Student: The target is a DUF4259 domain-containing protein from Flavobacteriales: MIVEENYIQKAGGDSADNVNLSDIRKAILELSKMDDEHGAFWVGIFGPEIDEVVLEVHKDLTLIGNFDGTAENEIKKVAKNWNEVESNFELLLNGNLTELKKRLKKN
The starting design is an 80-residue minibinder: NPLNVEFEEGERVMQDTKLKNGDILAVLESKDGKTYVVVILDEDLNELMRLEEIFTDIPDALYFMAEAAKDYRREVRKQQ

Structure prediction before any mutation:
């Protein structure tokens, strides 16, 4: 799907628009240095066929995908490592939502 | 750098996040320095909304602001 815009929101308060994978790598590094309770960031994407899809990650490697704006339909997965986290954000940024959803459901 | 704005009750901005539509979410510290709240401002810094949750720990307030910003971005886009 076409991604028109994105944003990152960090739990520490910082945000930016139109981030790329390099920005995600920096955010992961920053996250690794935050306290365990508050370490998180969110990336949301928008497009002509995308109302909003959000991928959230926590310091403990928990990924949370929200594809329809409801908490009831969130898909959670604990990633094996930060490379897996990065790969899921790359799918998000590229609008490959079918594959992203599939990966989050796979354990 | 937080916004350098003093609100009516001597509240101080601790941190903010700006949205693409010009609206701003911010964490305000109370005059006595003991509590924090999250507000939504327009680009002219008028208070649009004050969220009911009150925090005594700034990392909790910042986390809540980040969650609120995510939700507010979704709501703003639905109105378009």
């Amino acid at each position: 799907m076409i991604v028109e815009e994105n944003y990152i929101q960090k739990a520490g308060g910082d945000s930016a628009d139109n981030v790329n994978l390099s920005d995600i790598r920096k955010a992961i590094l920053e996250l690794s240095k935050m306290d365990d309770e508050h370490g998180a960031f969110w990336v949301g994407i928008f497009g002509p066929e995308i109302d909003e899809v959000v991928l959230e990650v926590h310091k403990d490697l928990t990924l949370i995908g929200n594809f329809d704006g409801t908490a009831e339909n969130e898909i959670k997965k604990v990633a094996k490592n930060w490379n897996e986290v990065e790969s899921n954000f790359e799918l998000l940024l590229n609008g490959n939502l079918t594959e992203l959803k599939k990966r989050l459901k796979k354990n | 750098n937080p916004l350098n704005v003093e609100f009516e009750e001597g509240e101080r901005v601790m941190q903010d996040t700006k949205l693409k539509n010009g609206d701003i979410l911010a964490v305000l510290e109370s005059k006595d320095g003991k509590t924090y709240v999250v507000v939504i401002l327009d680009e002219d810094l008028n208070e649009l909304m004050r969220l009911e949750e009150i925090f005594t720990d700034i990392p909790d307030a910042l986390y809540f602001m980040a969650e609120a910003a995510k939700d507010y971005r979704r709501e703003v886009r639905k109105q378009q």
How does it sit?

Tutor: The binder's helix lies across the target's sheet around Q9, A11 and W42, while its first strand runs beside target G13 and S15. Every structure and change in binding here is predicted, not measured. Each mutant is compared with the reference, the best design so far.

Student: Is K18H an improvement?

Tutor: No, it's predicted to be on par, so K18 stays. Lysine and histidine alike only graze target S15 from this strand position.

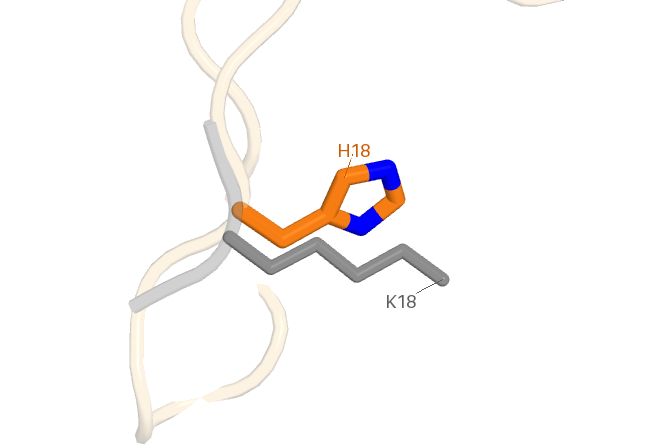
K18H has no target residue near enough to draw; close-ups show old side chains gray, new ones orange and target residues blue. Dashes in these pictures mark polar contacts in a single prediction; some don't hold up in repeat predictions, and the text doesn't count them.

Student: How does R77H affect the bound state?

Tutor: The predicted complex is stabilised, making this the new reference. The helix loses a salt bridge to target E5, but histidine still rests against target F46 and hydrogen-bonds to the backbone of target D51. The compact ring may fit better here.

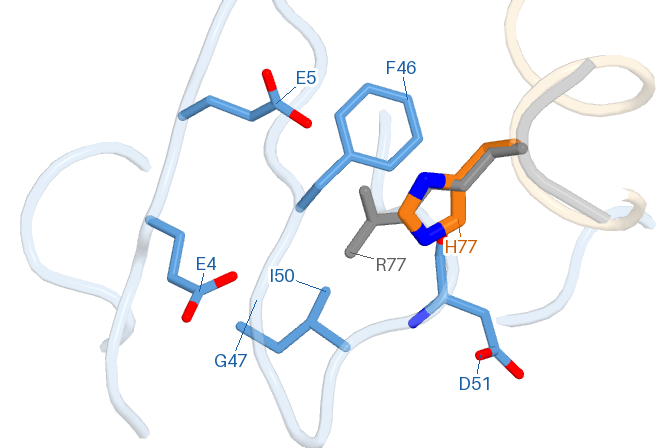
R77H with target E5, F46 and D51.

Student: Should T17V go into affinity maturation?

Tutor: It's optional, as predicted binding is unaffected, and T17 stays. Similarly shaped valine loses the strand's hydrogen bond to target S15 and only skims that region. A new salt bridge from binder K70 to target E56 may compensate.

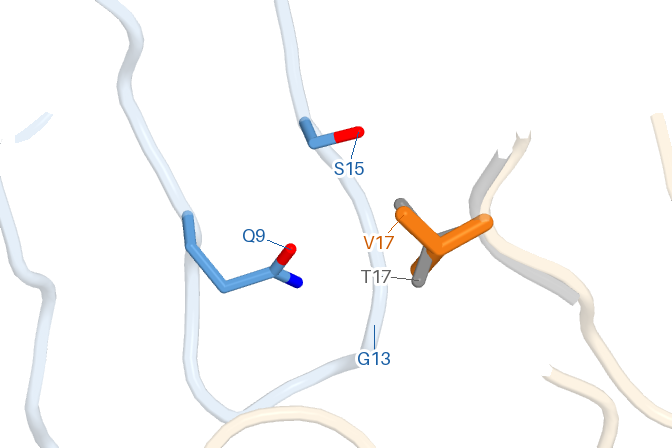
T17V with target Q9, G13 and S15.

Student: Does Y63N beat the reference?

Tutor: No, it's a predicted step backward. This helix tyrosine nestles against target A11, H38 and W42. The mutant cannot be placed reliably, but small, polar asparagine presumably cannot replace the ring's broad surface.

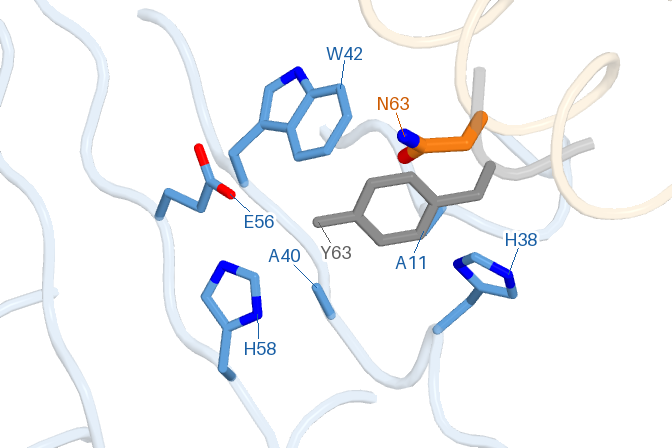
Y63N with target A11, H38 and W42.

Student: What does D60W do to the complex?

Tutor: It destabilises the modelled complex. It removes a negative charge near target E37, but swaps a hydrogen bond to target H38 for packing. Along the helix, binder Y63 loses contact with target H38 and binder A66 with target A11, suggesting that the bulk disturbs their seating.

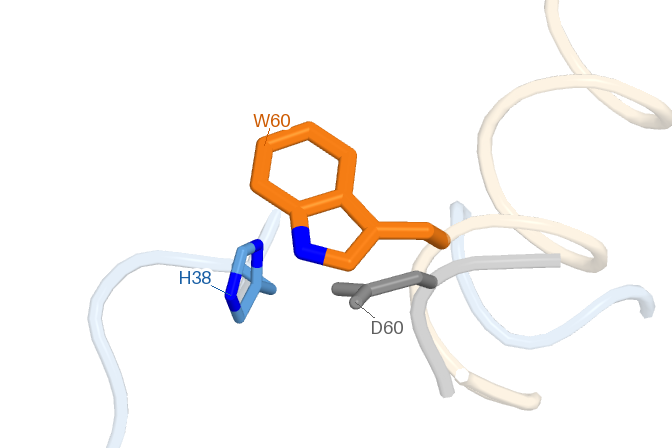
D60W with target H38.

Student: Is T17L worth taking forward?

Tutor: No, it's expected to undermine binding. Like valine, leucine loses the bond to target S15, but binder Y63 also slips off target W42. The longer side chain may fit less easily.

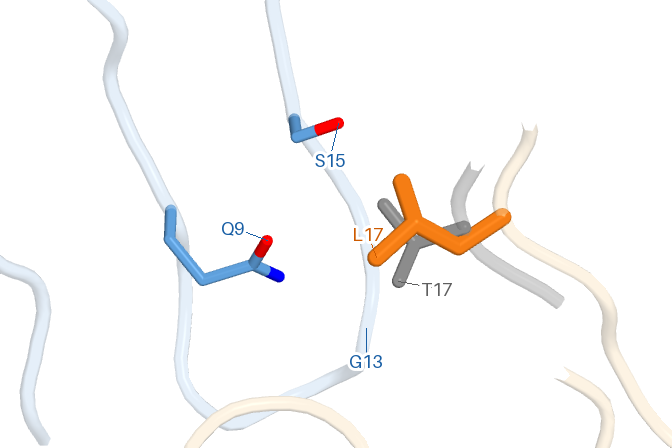
T17L with target Q9, G13 and S15.

Student: Is T17H better than the reference?

Tutor: No, it's predicted to be worse. No dependable pose shows what replaces threonine's hydrogen bond, but the three substitutions suggest that this position prefers a small, beta-branched residue.

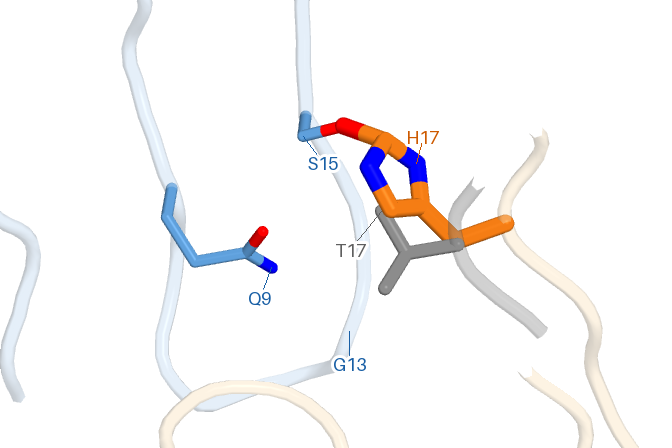
T17H with target Q9, G13 and S15.

Student: How would you characterise Q15K?

Tutor: It stabilises the computed bound state and joins the reference. Glutamine on this strand hardly reaches target G12, G13 and D14. Lysine lies against that G13 and forms a salt bridge with D14, apparently putting a nearby negative charge to use.

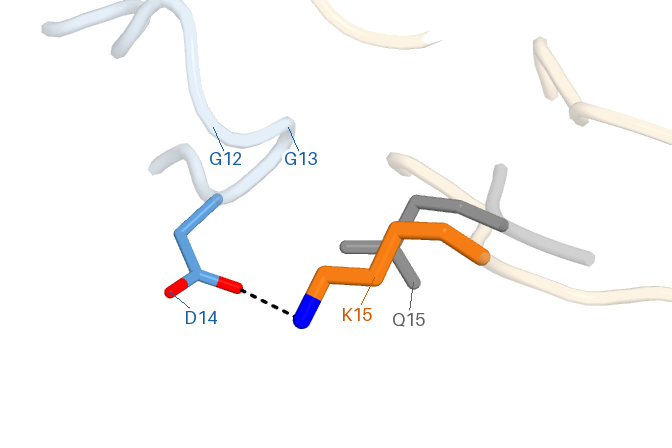
Q15K with target G12, G13 and D14.

Student: Does L62Y belong in a maturation round?

Tutor: No, predicted binding weakens. Both residues pack from the helix against target G12, and binder K15 now touches it too. The contacts leave the loss unexplained.

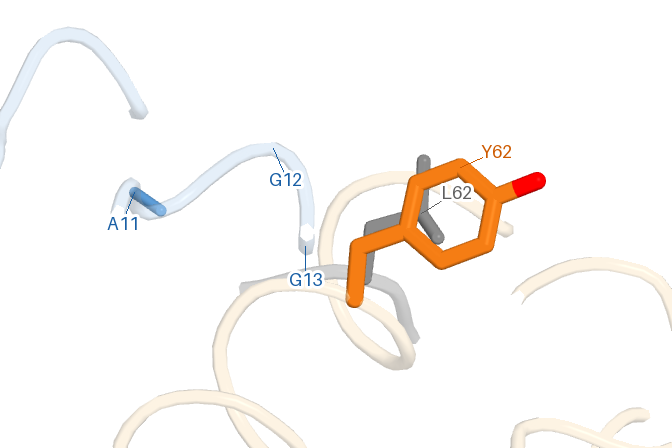
L62Y with target A11, G12 and G13.

Student: Does K18N improve matters?

Tutor: No, it's a setback in the prediction. Asparagine grazes target S15 just as lysine does. Binder R73 loses a hydrogen bond to that serine, though this need not be the cause.

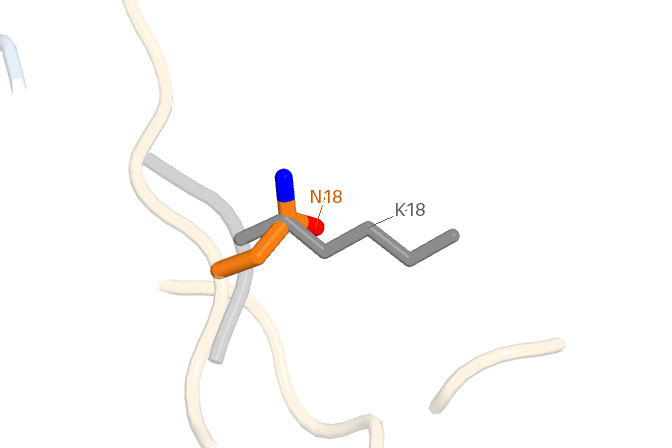
K18N, with no target residue near enough to draw.

Student: What is the impact of K20Y?

Tutor: The bound state is predicted to be less stable. This loop lysine pairs with target E5, whereas tyrosine only brushes target D17. Losing the salt bridge is the likely cost.

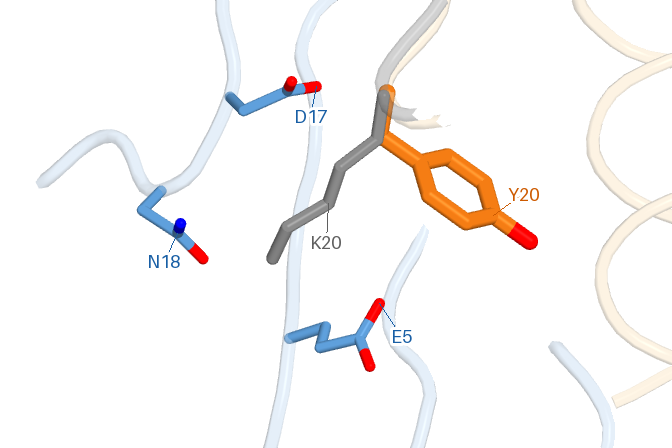
K20Y with target E5, D17 and N18.

Student: Should K15R go forward?

Tutor: No, it looks harmful to predicted binding. Arginine keeps the salt bridge to target D14 but loses the packing against target G13, although binder T17 gains a hydrogen bond to that glycine's backbone. Shape seems to matter alongside charge.

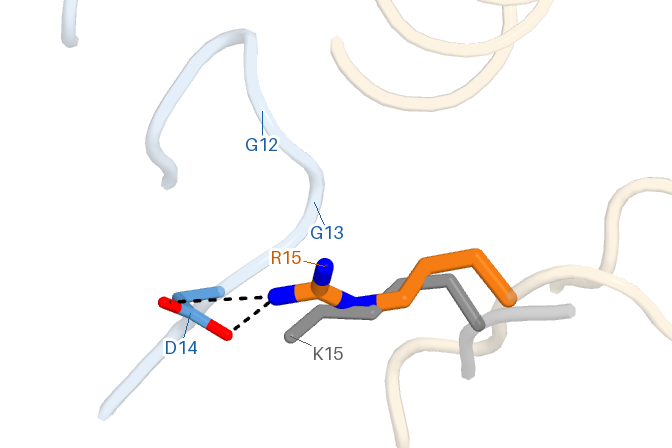
K15R with target G12, G13 and D14.

Student: Is T17V an improvement now that the reference has K15?

Tutor: No, it's again predicted to be level, and T17 stays. Binder residues 17 and 73 both lose hydrogen bonds to target S15. New contacts, from binder K15 to target D14 and binder R74 to the backbone of target E52, may offset that.

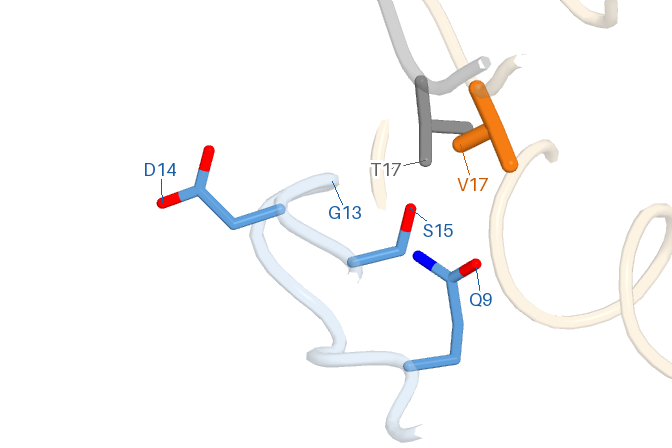
T17V with target Q9, G13, D14 and S15.

Student: How does the complex respond to R74D?

Tutor: It is strongly destabilised in the prediction. This helix arginine lies against target E52 and G69 and forms a salt bridge with the glutamate. The mutant's pose is uncertain, but aspartate would probably turn attraction into repulsion.

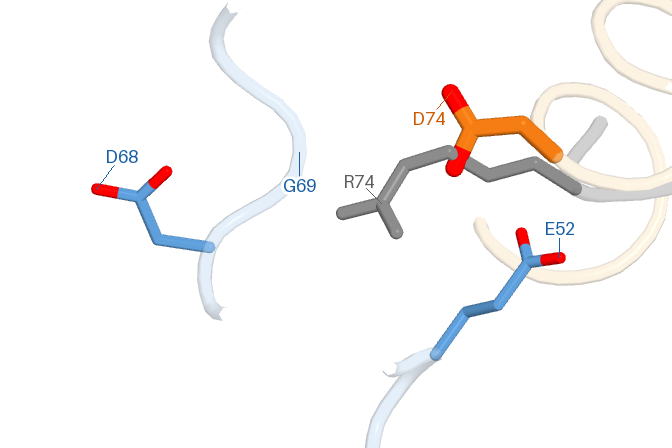
R74D with target E52, D68 and G69.

Student: Would you include K70V in affinity maturation?

Tutor: Yes, it boosts predicted binding greatly and becomes the reference. Lysine packs only against target W42, while valine contacts target Q9, W42 and V54. A compact hydrophobic group likely fills this space under the helix without the cost of burying a charge. Binder R73 loses its bond to target S15 here too, so that bond seems dispensable.

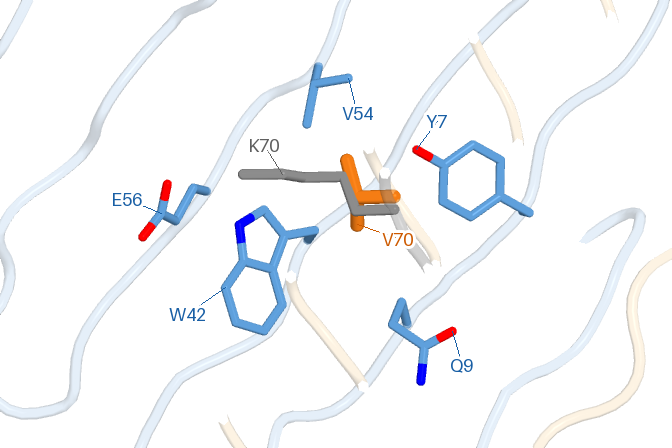
K70V with target Q9, W42 and V54.

Student: Does M65R improve on that?

Tutor: No, it's a predicted step back. The helix trades methionine's packing on target G13 for a hydrogen bond to the backbone of target G12. Binder Y63 gains hydrogen bonds, but binder K15 loses target G13 and D14, and binder T17 loses target S15. Arginine may be displacing the strand.

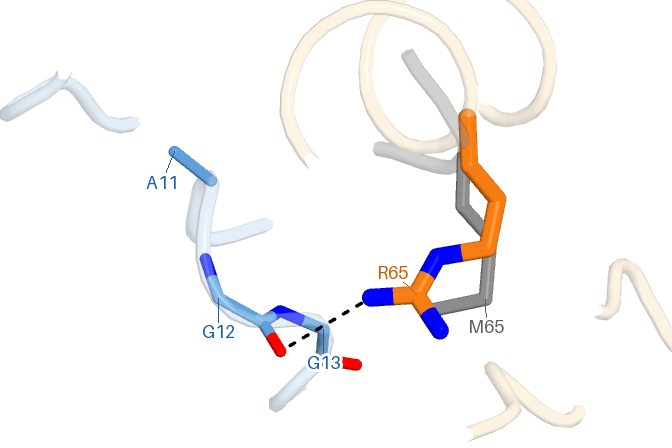
M65R with target A11, G12 and G13.

Student: What does R73L do to the bound state?

Tutor: It sharply destabilises the predicted complex. Arginine reaches from the helix to rest on target Y7 and hydrogen-bond to target Q9. There is no trustworthy pose for leucine, but it is shorter and its side chain cannot make that bond.

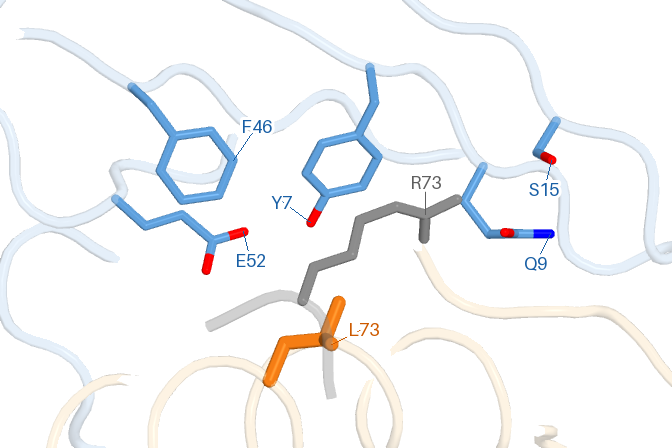
R73L with target Y7, Q9 and F46.

Student: Is A66N one to carry forward?

Tutor: No, it's expected to weaken binding. Asparagine keeps alanine's packing against target Q9, A11 and W42, and adds hydrogen bonds to that Q9 and the A11 backbone. Yet binder K15 loses target G13 and D14, and binder T17 loses target S15. A larger residue under the helix may shift the whole fit.

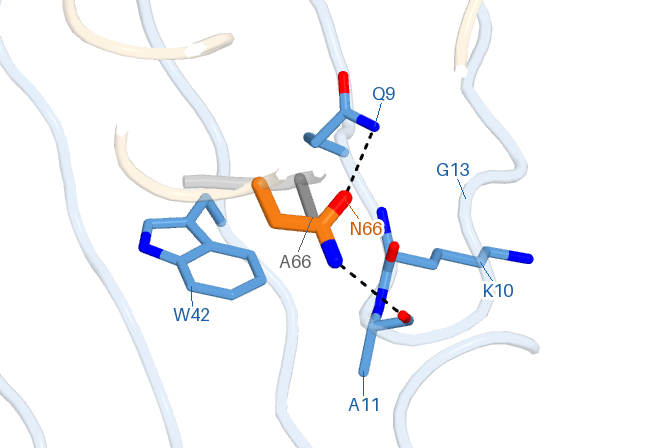
A66N with target Q9, A11 and W42.

Student: Which design comes out best overall?

Tutor: Q15K+K70V+R77H, which has a confidently modelled interface and is predicted to bind far better than the start: NPLNVEFEEGERVMKDTKLKNGDILAVLESKDGKTYVVVILDEDLNELMRLEEIFTDIPDALYFMAEAAVDYRREVHKQQ

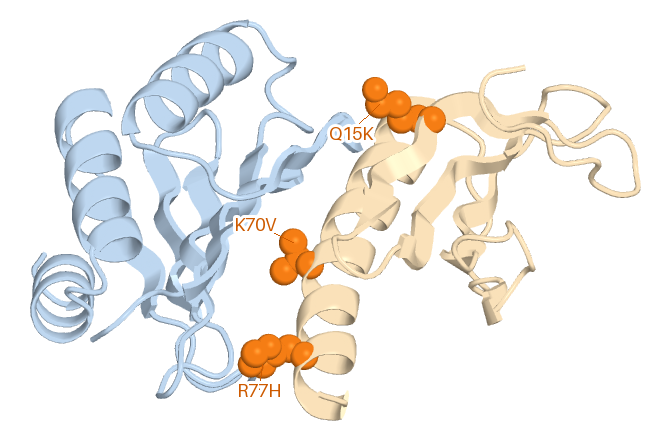
The final complex, with the target pale blue, the binder pale orange and side chains changed from the start as orange spheres.

Student: What does this target want from a binder?

Tutor: The predictions favor a closely fitted helix over target Q9, A11, W42 and V54, with an aromatic residue at binder position 63, a tiny one at 66 and a compact hydrophobic one at 70. Further along, they favor binder R73 against target Y7 and Q9, and binder H77 against target F46 and D51.

Around that core, they favor positive charges facing the target's acids: binder K15 with D14, K20 with E5 and R74 with E52. Binder position 17 does best with threonine or valine, and 18 accepts lysine or histidine but fares worse with asparagine.

They disfavor the larger residues tried at binder positions 17, 60, 62, 65 and 66, and above all the replacement of R73 with leucine or R74 with aspartate. An added hydrogen bond is no assurance of a predicted gain when neighboring contacts are lost with it.